A minibinder for a beta-lactamase-related domain

The surface that this binder covers is a beta strand flanked by helices, on a beta-lactamase-related domain-containing protein from Pseudomonadota. The strand offers backbone hydrogen bonds, while one neighbouring helix presents nonpolar side chains between a glutamate and a lysine. The 69-residue minibinder pairs its first strand with the target's strand and lays its first helix along that helix.

Target sequence: MGAEAKATYLVRQSDGSAFAQGGFNATARDYARLGSMLANDGVVQGRQVVPRDFLLDMTDASRQPDAFRPGQMTYHGSRYYGYGFQVWLLPGQARRFVLLGIHGQAIYVDPQSRLTMVHLAVGQDASGDASGAHLGAERDALWRGVVEKFGR

Starting binder: MSEDVEVLLRLAAEASGSASRVRTVIELLEDDEPRLVLFIETEGGKITRARSVDLDSTGVYDLRDPEAA

In silico complex, binder last:
């Protein structure tokens, strides 16, 4: 499978289509596997399955247009996230990012720390509306606590 | 249960008050392998299930009740 096919697979995962098709109960394992691969910069069981430079193009804030960096764009009334290729960029010096699904799924990744957090929420309304914004803030706060505990 | 796990469980409960049910998986890798995997399930901001798994040999994630295991 060439780099184009690997990029297509990753894009489909990051746009949330696999989240919706995978169902709630089965997806925690698949999401954790995806997050682990991203936290390991594309390496699975000793093999580079996604080119590292392609992941940097997707997830490195310095490779994005200035308007898409954290602090420079607005998403749901906040300037907290930036946007890379199919992923949301988190503020700070370390390359940290999150994949967001439309059904309240999130995969946070910190490759420098070899750390990932999968967050699967079921609520009355898991959309990006008012309740989704509050869920997002709580989820981001949890991730910051996790990074504070295990990061670097 | 380690202090690090207790802190994370508290944070997860605090962060889950807006959703009716949340599953959180936290994974830290060391030398290309999982070192710590923590599975947390909350309902209405309360921990209902939690499991910490040492994955040296398997890497399998079990979302069942860890208190029974």
């Amino acid at each position: 499978m060439g780099a184009e096919a690997k990029a297509t697979y990753l894009v489909r995962q990051s746009d949330g289509s696999a989240f919706a098709q995978g169902g709630f109960n089965a997806t925690a394992r698949d999401y954790a596997r995806l997050g682990s691969m991203l936290a390991n910069d594309g390496v699975v069981q000793g093999r580079q399955v996604v080119p590292r430079d392609f992941l940097l193009d997707m997830t490195d804030a310095s490779r994005q247009p200035d308007a898409f960096r954290p602090g420079q764009m607005t998403y749901h009334g906040s300037r907290y996230y930036g946007y890379g290729f199919q992923v949301w960029l988190l503020p700070g010096q370390a390359r940290r990012f999150v994949l967001l699904g439309i059904h309240g799924q999130a995969i946070y990744v910190d490759p420098q720390s070899r750390l990932t957090m999968v967050h699967l929420a079921v609520g009355q309304d898991a959309s990006g509306d008012a309740s989704g914004a509050h869920l997002g803030a709580e989820r981001d706060a949890l991730w910051r606590g996790v990074v504070e505990k295990f990061g670097r | 249960m380690s202090e690090d796990v207790e802190v994370l469980l508290r944070l997860a409960a605090e962060a889950s008050g807006s959703a009716s049910r949340v599953r959180t998986v936290i994974e830290l890798l060391e030398d290309d392998e999982p070192r710590l995997v923590l599975f947390i399930e909350t309902e209405g901001g309360k921990i209902t299930r939690a499991r910490s798994v040492d994955l040296d040999s398997t890497g399998v994630y079990d979302l069942r009740d860890p208190e029974a295991a």

Nothing here is measured in an assay; all structures and effects on binding are predictions. Each candidate is made from, and compared with, the incumbent, the best design so far. Edits are always in the binder, and target residues are identified as such.

1. The first candidate is D4Y+E27Y. D4, in the first helix, forms a salt bridge with target K149 and touches target F150; E27, in the first strand, pairs its backbone with target T116. Predicted binding after these edits is reduced, and the starting design stays. The candidate cannot be placed reliably on the target. Loss of the salt bridge may contribute, but the two edits cannot be judged separately.

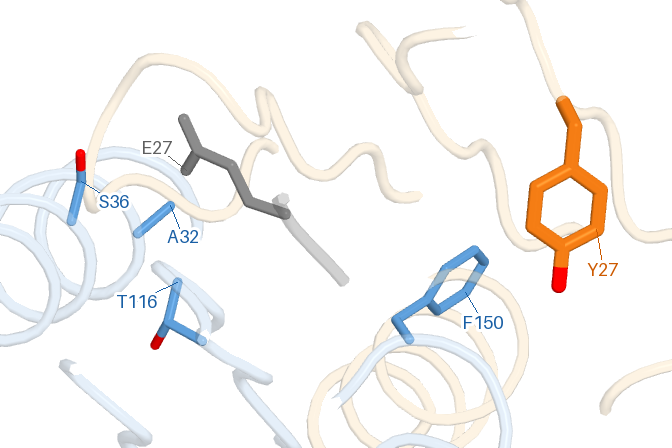
E27Y, with the candidate laid onto the earlier pose, showing the old side chain in gray, the new in orange and target A32, S36, T116 and F150 in blue. Each close-up shows one of several predicted models, with close polar atoms joined by dashes; only those that persist from model to model count as bonds in the text.

2. V7E+E27R replaces a helix valine that only grazes target K149 and reverses the charge opposite target T116. The bottom line is greatly improved predicted binding, and both edits enter the incumbent. R27 keeps the backbone bond and reaches target A32, while E7 finds no lasting partner. Binder L11 moves from target G145 to L142, and binder D4 leaves target F150. Arginine's long side chain may suit the reach from strand to target helix, though neither edit can be credited alone.

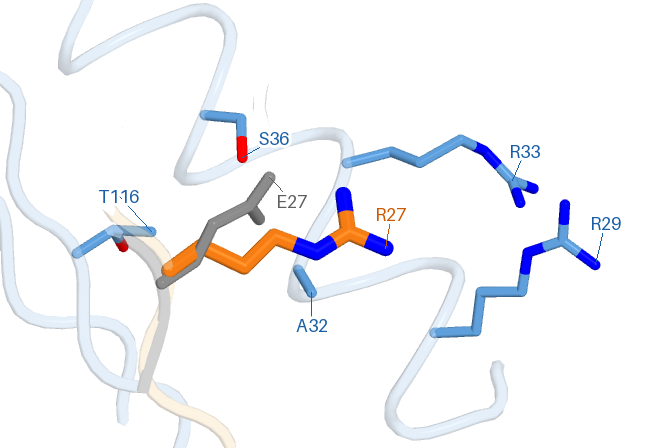
E27R beside target R29, A32, R33, S36 and T116.

3. V25I adds a carbon to a strand residue whose backbone pairs with target V118. When it comes to this edit, modelled binding gets worse, and valine is kept. I25 retains the pairing and touches target A28 and A32, and binder R27 now rests against target T116. These added contacts do not explain the loss.

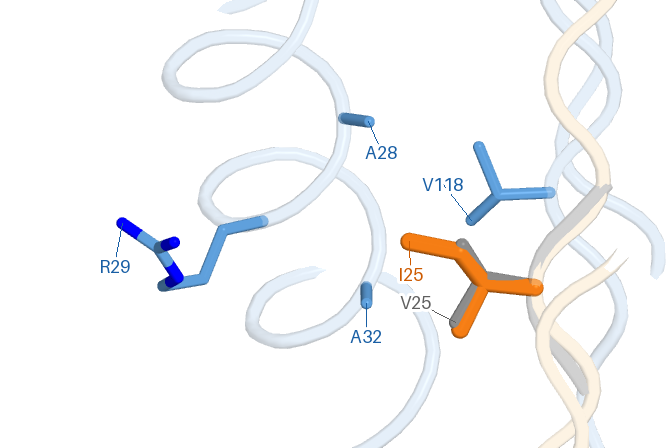
V25I among target A28, R29, A32 and V118.

4. D4A removes the helix carboxylate that pairs with target K149. The computed binding call is a large loss, so the edit is dropped. No dependable bound arrangement emerges. In this sequence background, the charge pair plausibly helps to locate the start of the binder's helix.

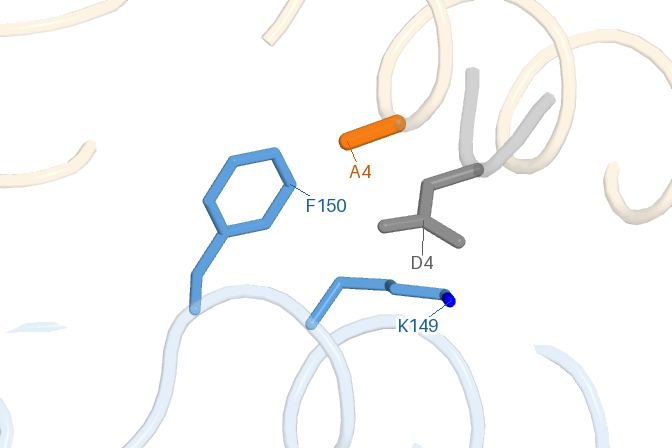
D4A with target K149 and F150.

5. L8A+V25I combines the strand edit opposite target V118 with a shortening of L8, which lies against target G145, V146, K149 and F150. Set against the incumbent, this candidate is far inferior in predicted binding. The binder shifts, A8 reaches only target F150, and binder L11 and A12 both leave target L142; I25 again meets target A28 and A32. Since V25I alone costs less, the leucine probably matters for seating the helix on this nonpolar patch.

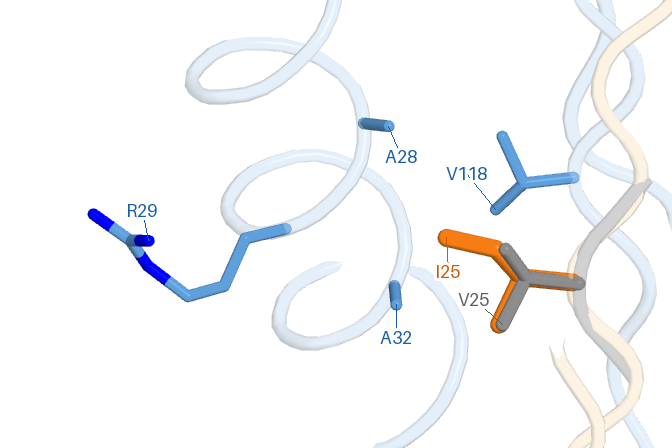
V25I shown with target A28, R29, A32 and V118.

6. A15V enlarges a residue late in the first helix that touches target E138, R139 and L142. Against the incumbent, it is predicted to win on binding, and it is carried forward. V15 contacts target E138 and L142. Elsewhere, binder G17 gains a backbone hydrogen bond to target E138, binder S18 meets target H134, and binder E7 reaches target K149. The branched side chain may fill the space better and steady the following loop.

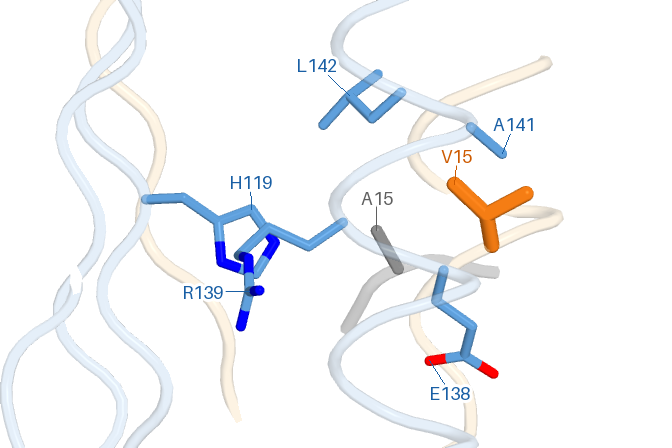
A15V near target H119, E138, R139, A141 and L142.

7. E14R+D31G alters a helix residue with no lasting target contact and a loop residue whose backbone hydrogen-bonds to target N40 and R114. Binding afterwards is computed to be essentially unchanged, and neither edit is adopted. R14 has no steady partner either, and G31 merely brushes the same two residues. Those loop bonds seem to add little, unless the edits offset each other.

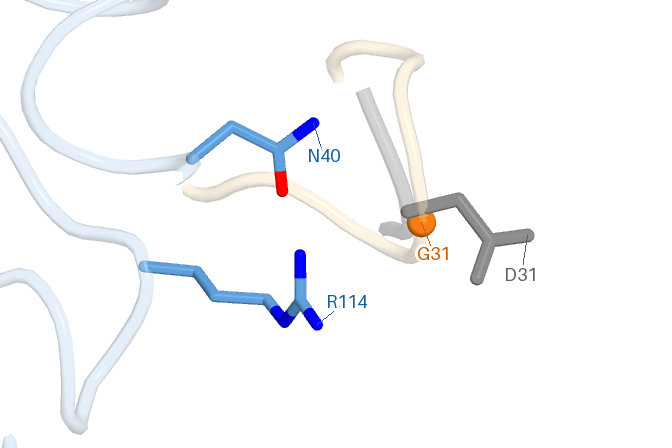
D31G next to target N40 and R114.

8. R23Y puts an aromatic ring in the first strand, where arginine lies against target F24 and pairs its backbone with target L120. The upshot is much poorer predicted binding. The binder changes position, leaving Y23 with only a glancing contact to target V118, and the bonds from binder D4 to target K149 and from binder G17 to target E138 disappear. A rigid ring may be unable to fit where the flexible arginine does.

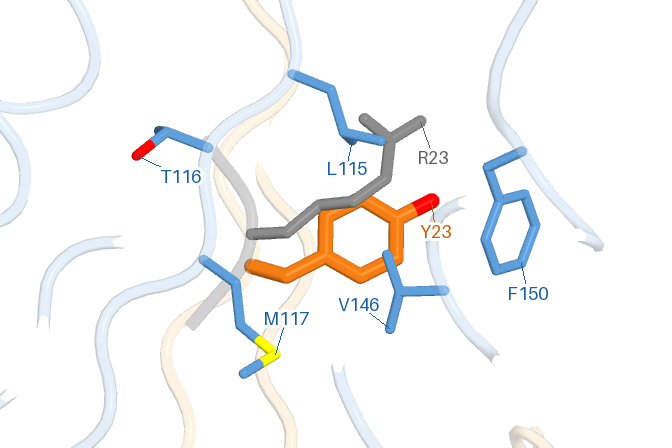
R23Y, with the old binder laid onto the new pose, beside target L115, T116, M117, V146 and F150.

9. V22A+L28I edits the strand near both ends, where V22 touches target H119 and L28 touches target L115. For this pair, modelled binding gets much worse. A22 contacts target A121 instead, I28 adds target F150, and binder A12 loses target L142. A gap beside target H119 is one possible cause, although this candidate cannot apportion the loss.

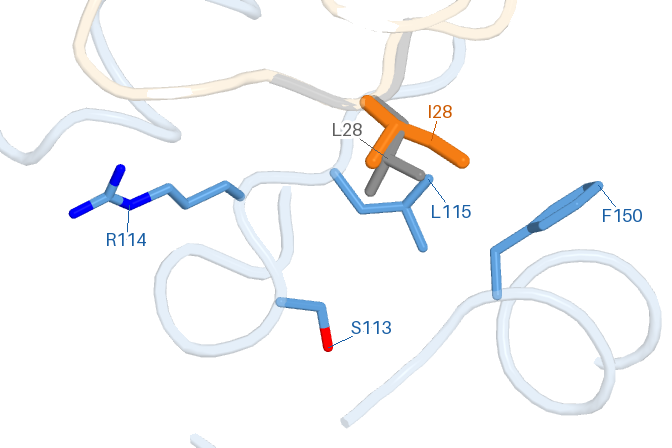
L28I with target S113, R114, L115 and F150.

10. V15A+G17R undoes the valine that lies on target E138 and L142 and replaces the loop glycine whose backbone bonds to target E138. The predicted call on binding is a loss, so V15 and G17 remain. Both positions keep their contacts, but binder L11 parts from target L142. The result fits the earlier benefit of valine, without revealing what R17 contributes.

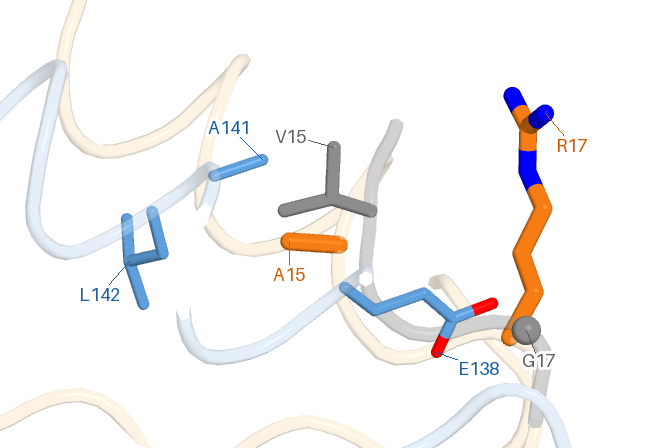
V15A+G17R beside target E138, A141 and L142.

11. V22A, now alone, trims the strand valine that rests on target H119. Compared with the incumbent, its computed binding is far inferior. A22 makes only marginal contact with target H119, L120 and A121. Valine's branched bulk appears necessary to cover this spot, and its removal could account for the outcome of candidate 9.

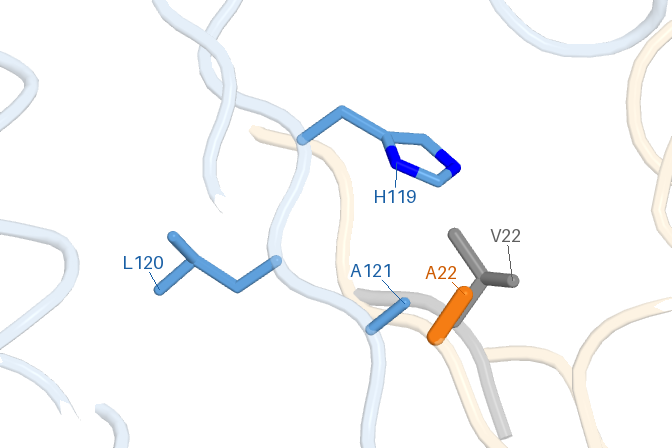
V22A opposite target H119, L120 and A121.

12. R21E reverses the charge at the start of the strand, where arginine both touches target V122 and pairs with its backbone. Against the incumbent, it is expected to lose heavily on binding. E21 preserves both interactions, yet binder G17 loses its bond to target E138 and binder S18 leaves target L135. The acid may be electrostatically unwelcome here or may unsettle the adjoining loop.

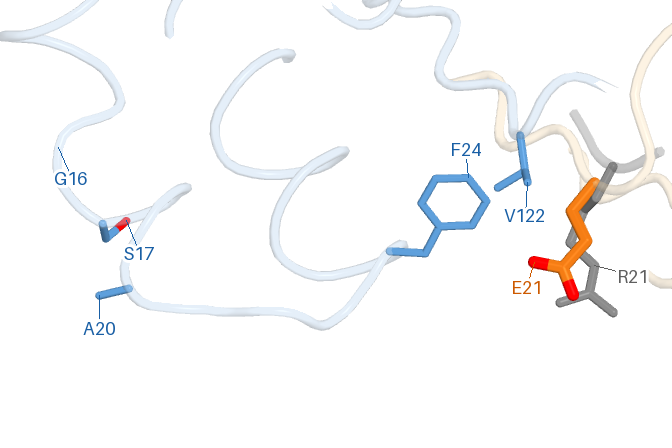
R21E with target G16, S17, A20, F24 and V122.

13. E14R on its own reverses a helix charge that has no regular partner on the target. Predicted binding after the edit is about the same, and the incumbent stands. Arginine likewise makes no sustained contact, which probably explains why either charge is tolerated.

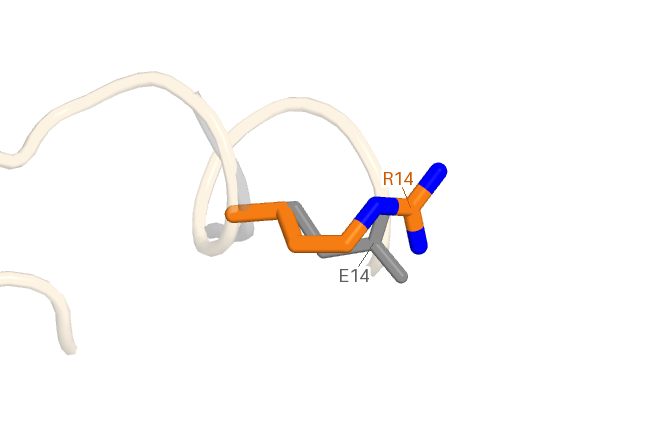
E14R, with no target residue near enough to draw.

14. D4A+T24V removes the salt bridge to target K149 and swaps a hydroxyl for a methyl on a strand residue touching target M117. The bottom line is far poorer modelled binding. The binder shifts, A4 scarcely reaches target K149 and F150, and V24 adds target L142 to its contacts. The resemblance to candidate 4 points toward D4A, without isolating it.

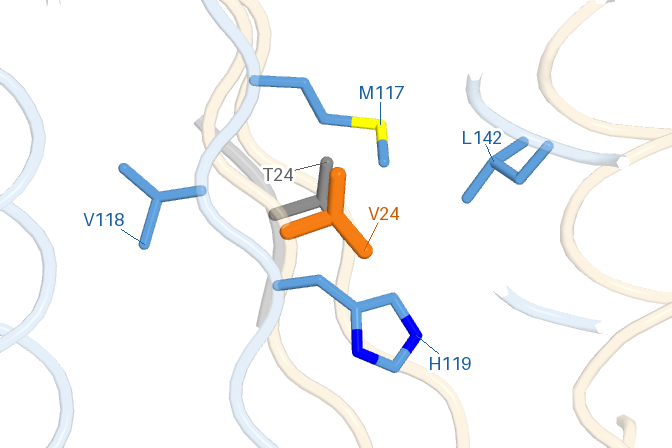
T24V among target M117, V118, H119 and L142.

15. D4A+G17R takes away the same charge pair with target K149 and replaces the glycine bonded to target E138. Here predicted binding stays about where it was, and the incumbent is retained. A4 still touches target K149, and R17 keeps the backbone bond. The salt bridge is therefore not always required. R17 may compensate, but the contacts do not show how.

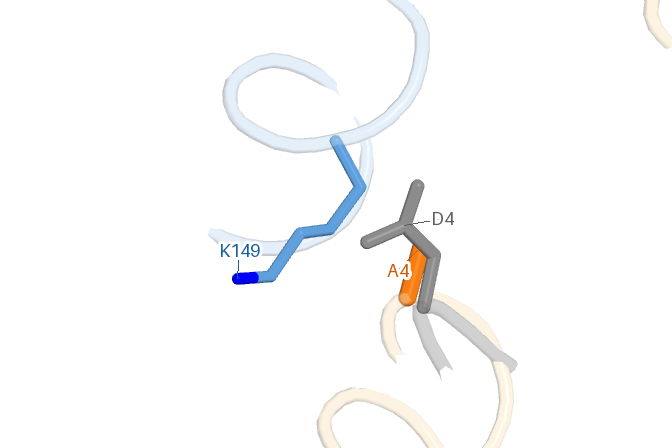
D4A beside target K149.

16. E14R+T24V joins the helix edit at a position without steady contacts to the strand edit over target M117. The computed binding call is no real change, and neither edit is kept. R14 stays unengaged, V24 touches target M117 and L142, and binder V25 meets target A32. Threonine and valine have similar shapes and both seem to fit, which makes D4A the likelier source of the loss in candidate 14.

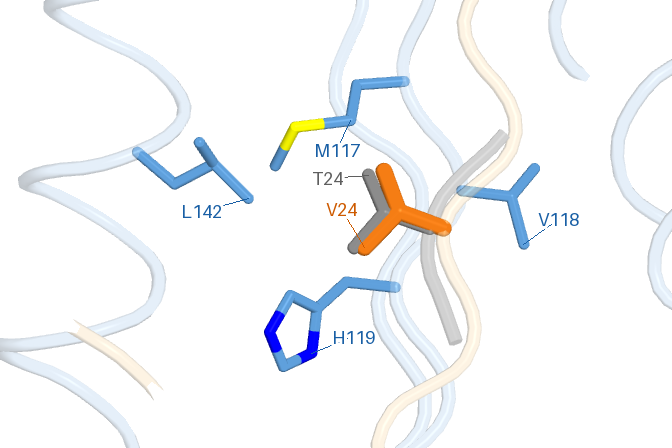
T24V shown with target M117, V118, H119 and L142.

The best design overall is candidate 6, carrying V7E+A15V+E27R. Its predicted binding is far better than that of the starting design, and its interface is modelled with confidence.

Final binder: MSEDVEELLRLAAEVSGSASRVRTVIRLLEDDEPRLVLFIETEGGKITRARSVDLDSTGVYDLRDPEAA

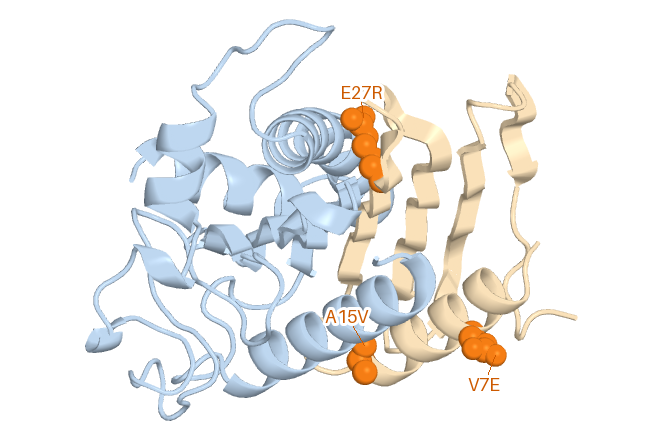
The whole final complex, with the target pale blue, the binder pale orange and the side chains of V7E+A15V+E27R as orange spheres.

The predictions favor a binder whose strand, from position 21 to 29, pairs its backbone with target V122, L120, V118, T116 and R114. Along it they prefer arginine to glutamate at 21, valine to alanine at 22, arginine to tyrosine at 23, and valine to isoleucine at 25. E7 and R27 are favored as a pair: in the final model, E7 forms a salt bridge with target K149, while R27 touches target A32 and hydrogen-bonds to target S36.

On the binder's helix, the predictions favor nonpolar bulk, with leucine at 8 against target V146 and F150 and valine at 15 against target L142. Aspartate is the safer choice at 4, since its removal is tolerated only alongside G17R. Positions 14, 24 and 31 appear to accept the substitutions tried. The changes to avoid are shrinking the nonpolar anchors, placing an acid at 21 or tyrosine at 23, and enlarging position 25, where extra contacts accompany weaker predicted binding.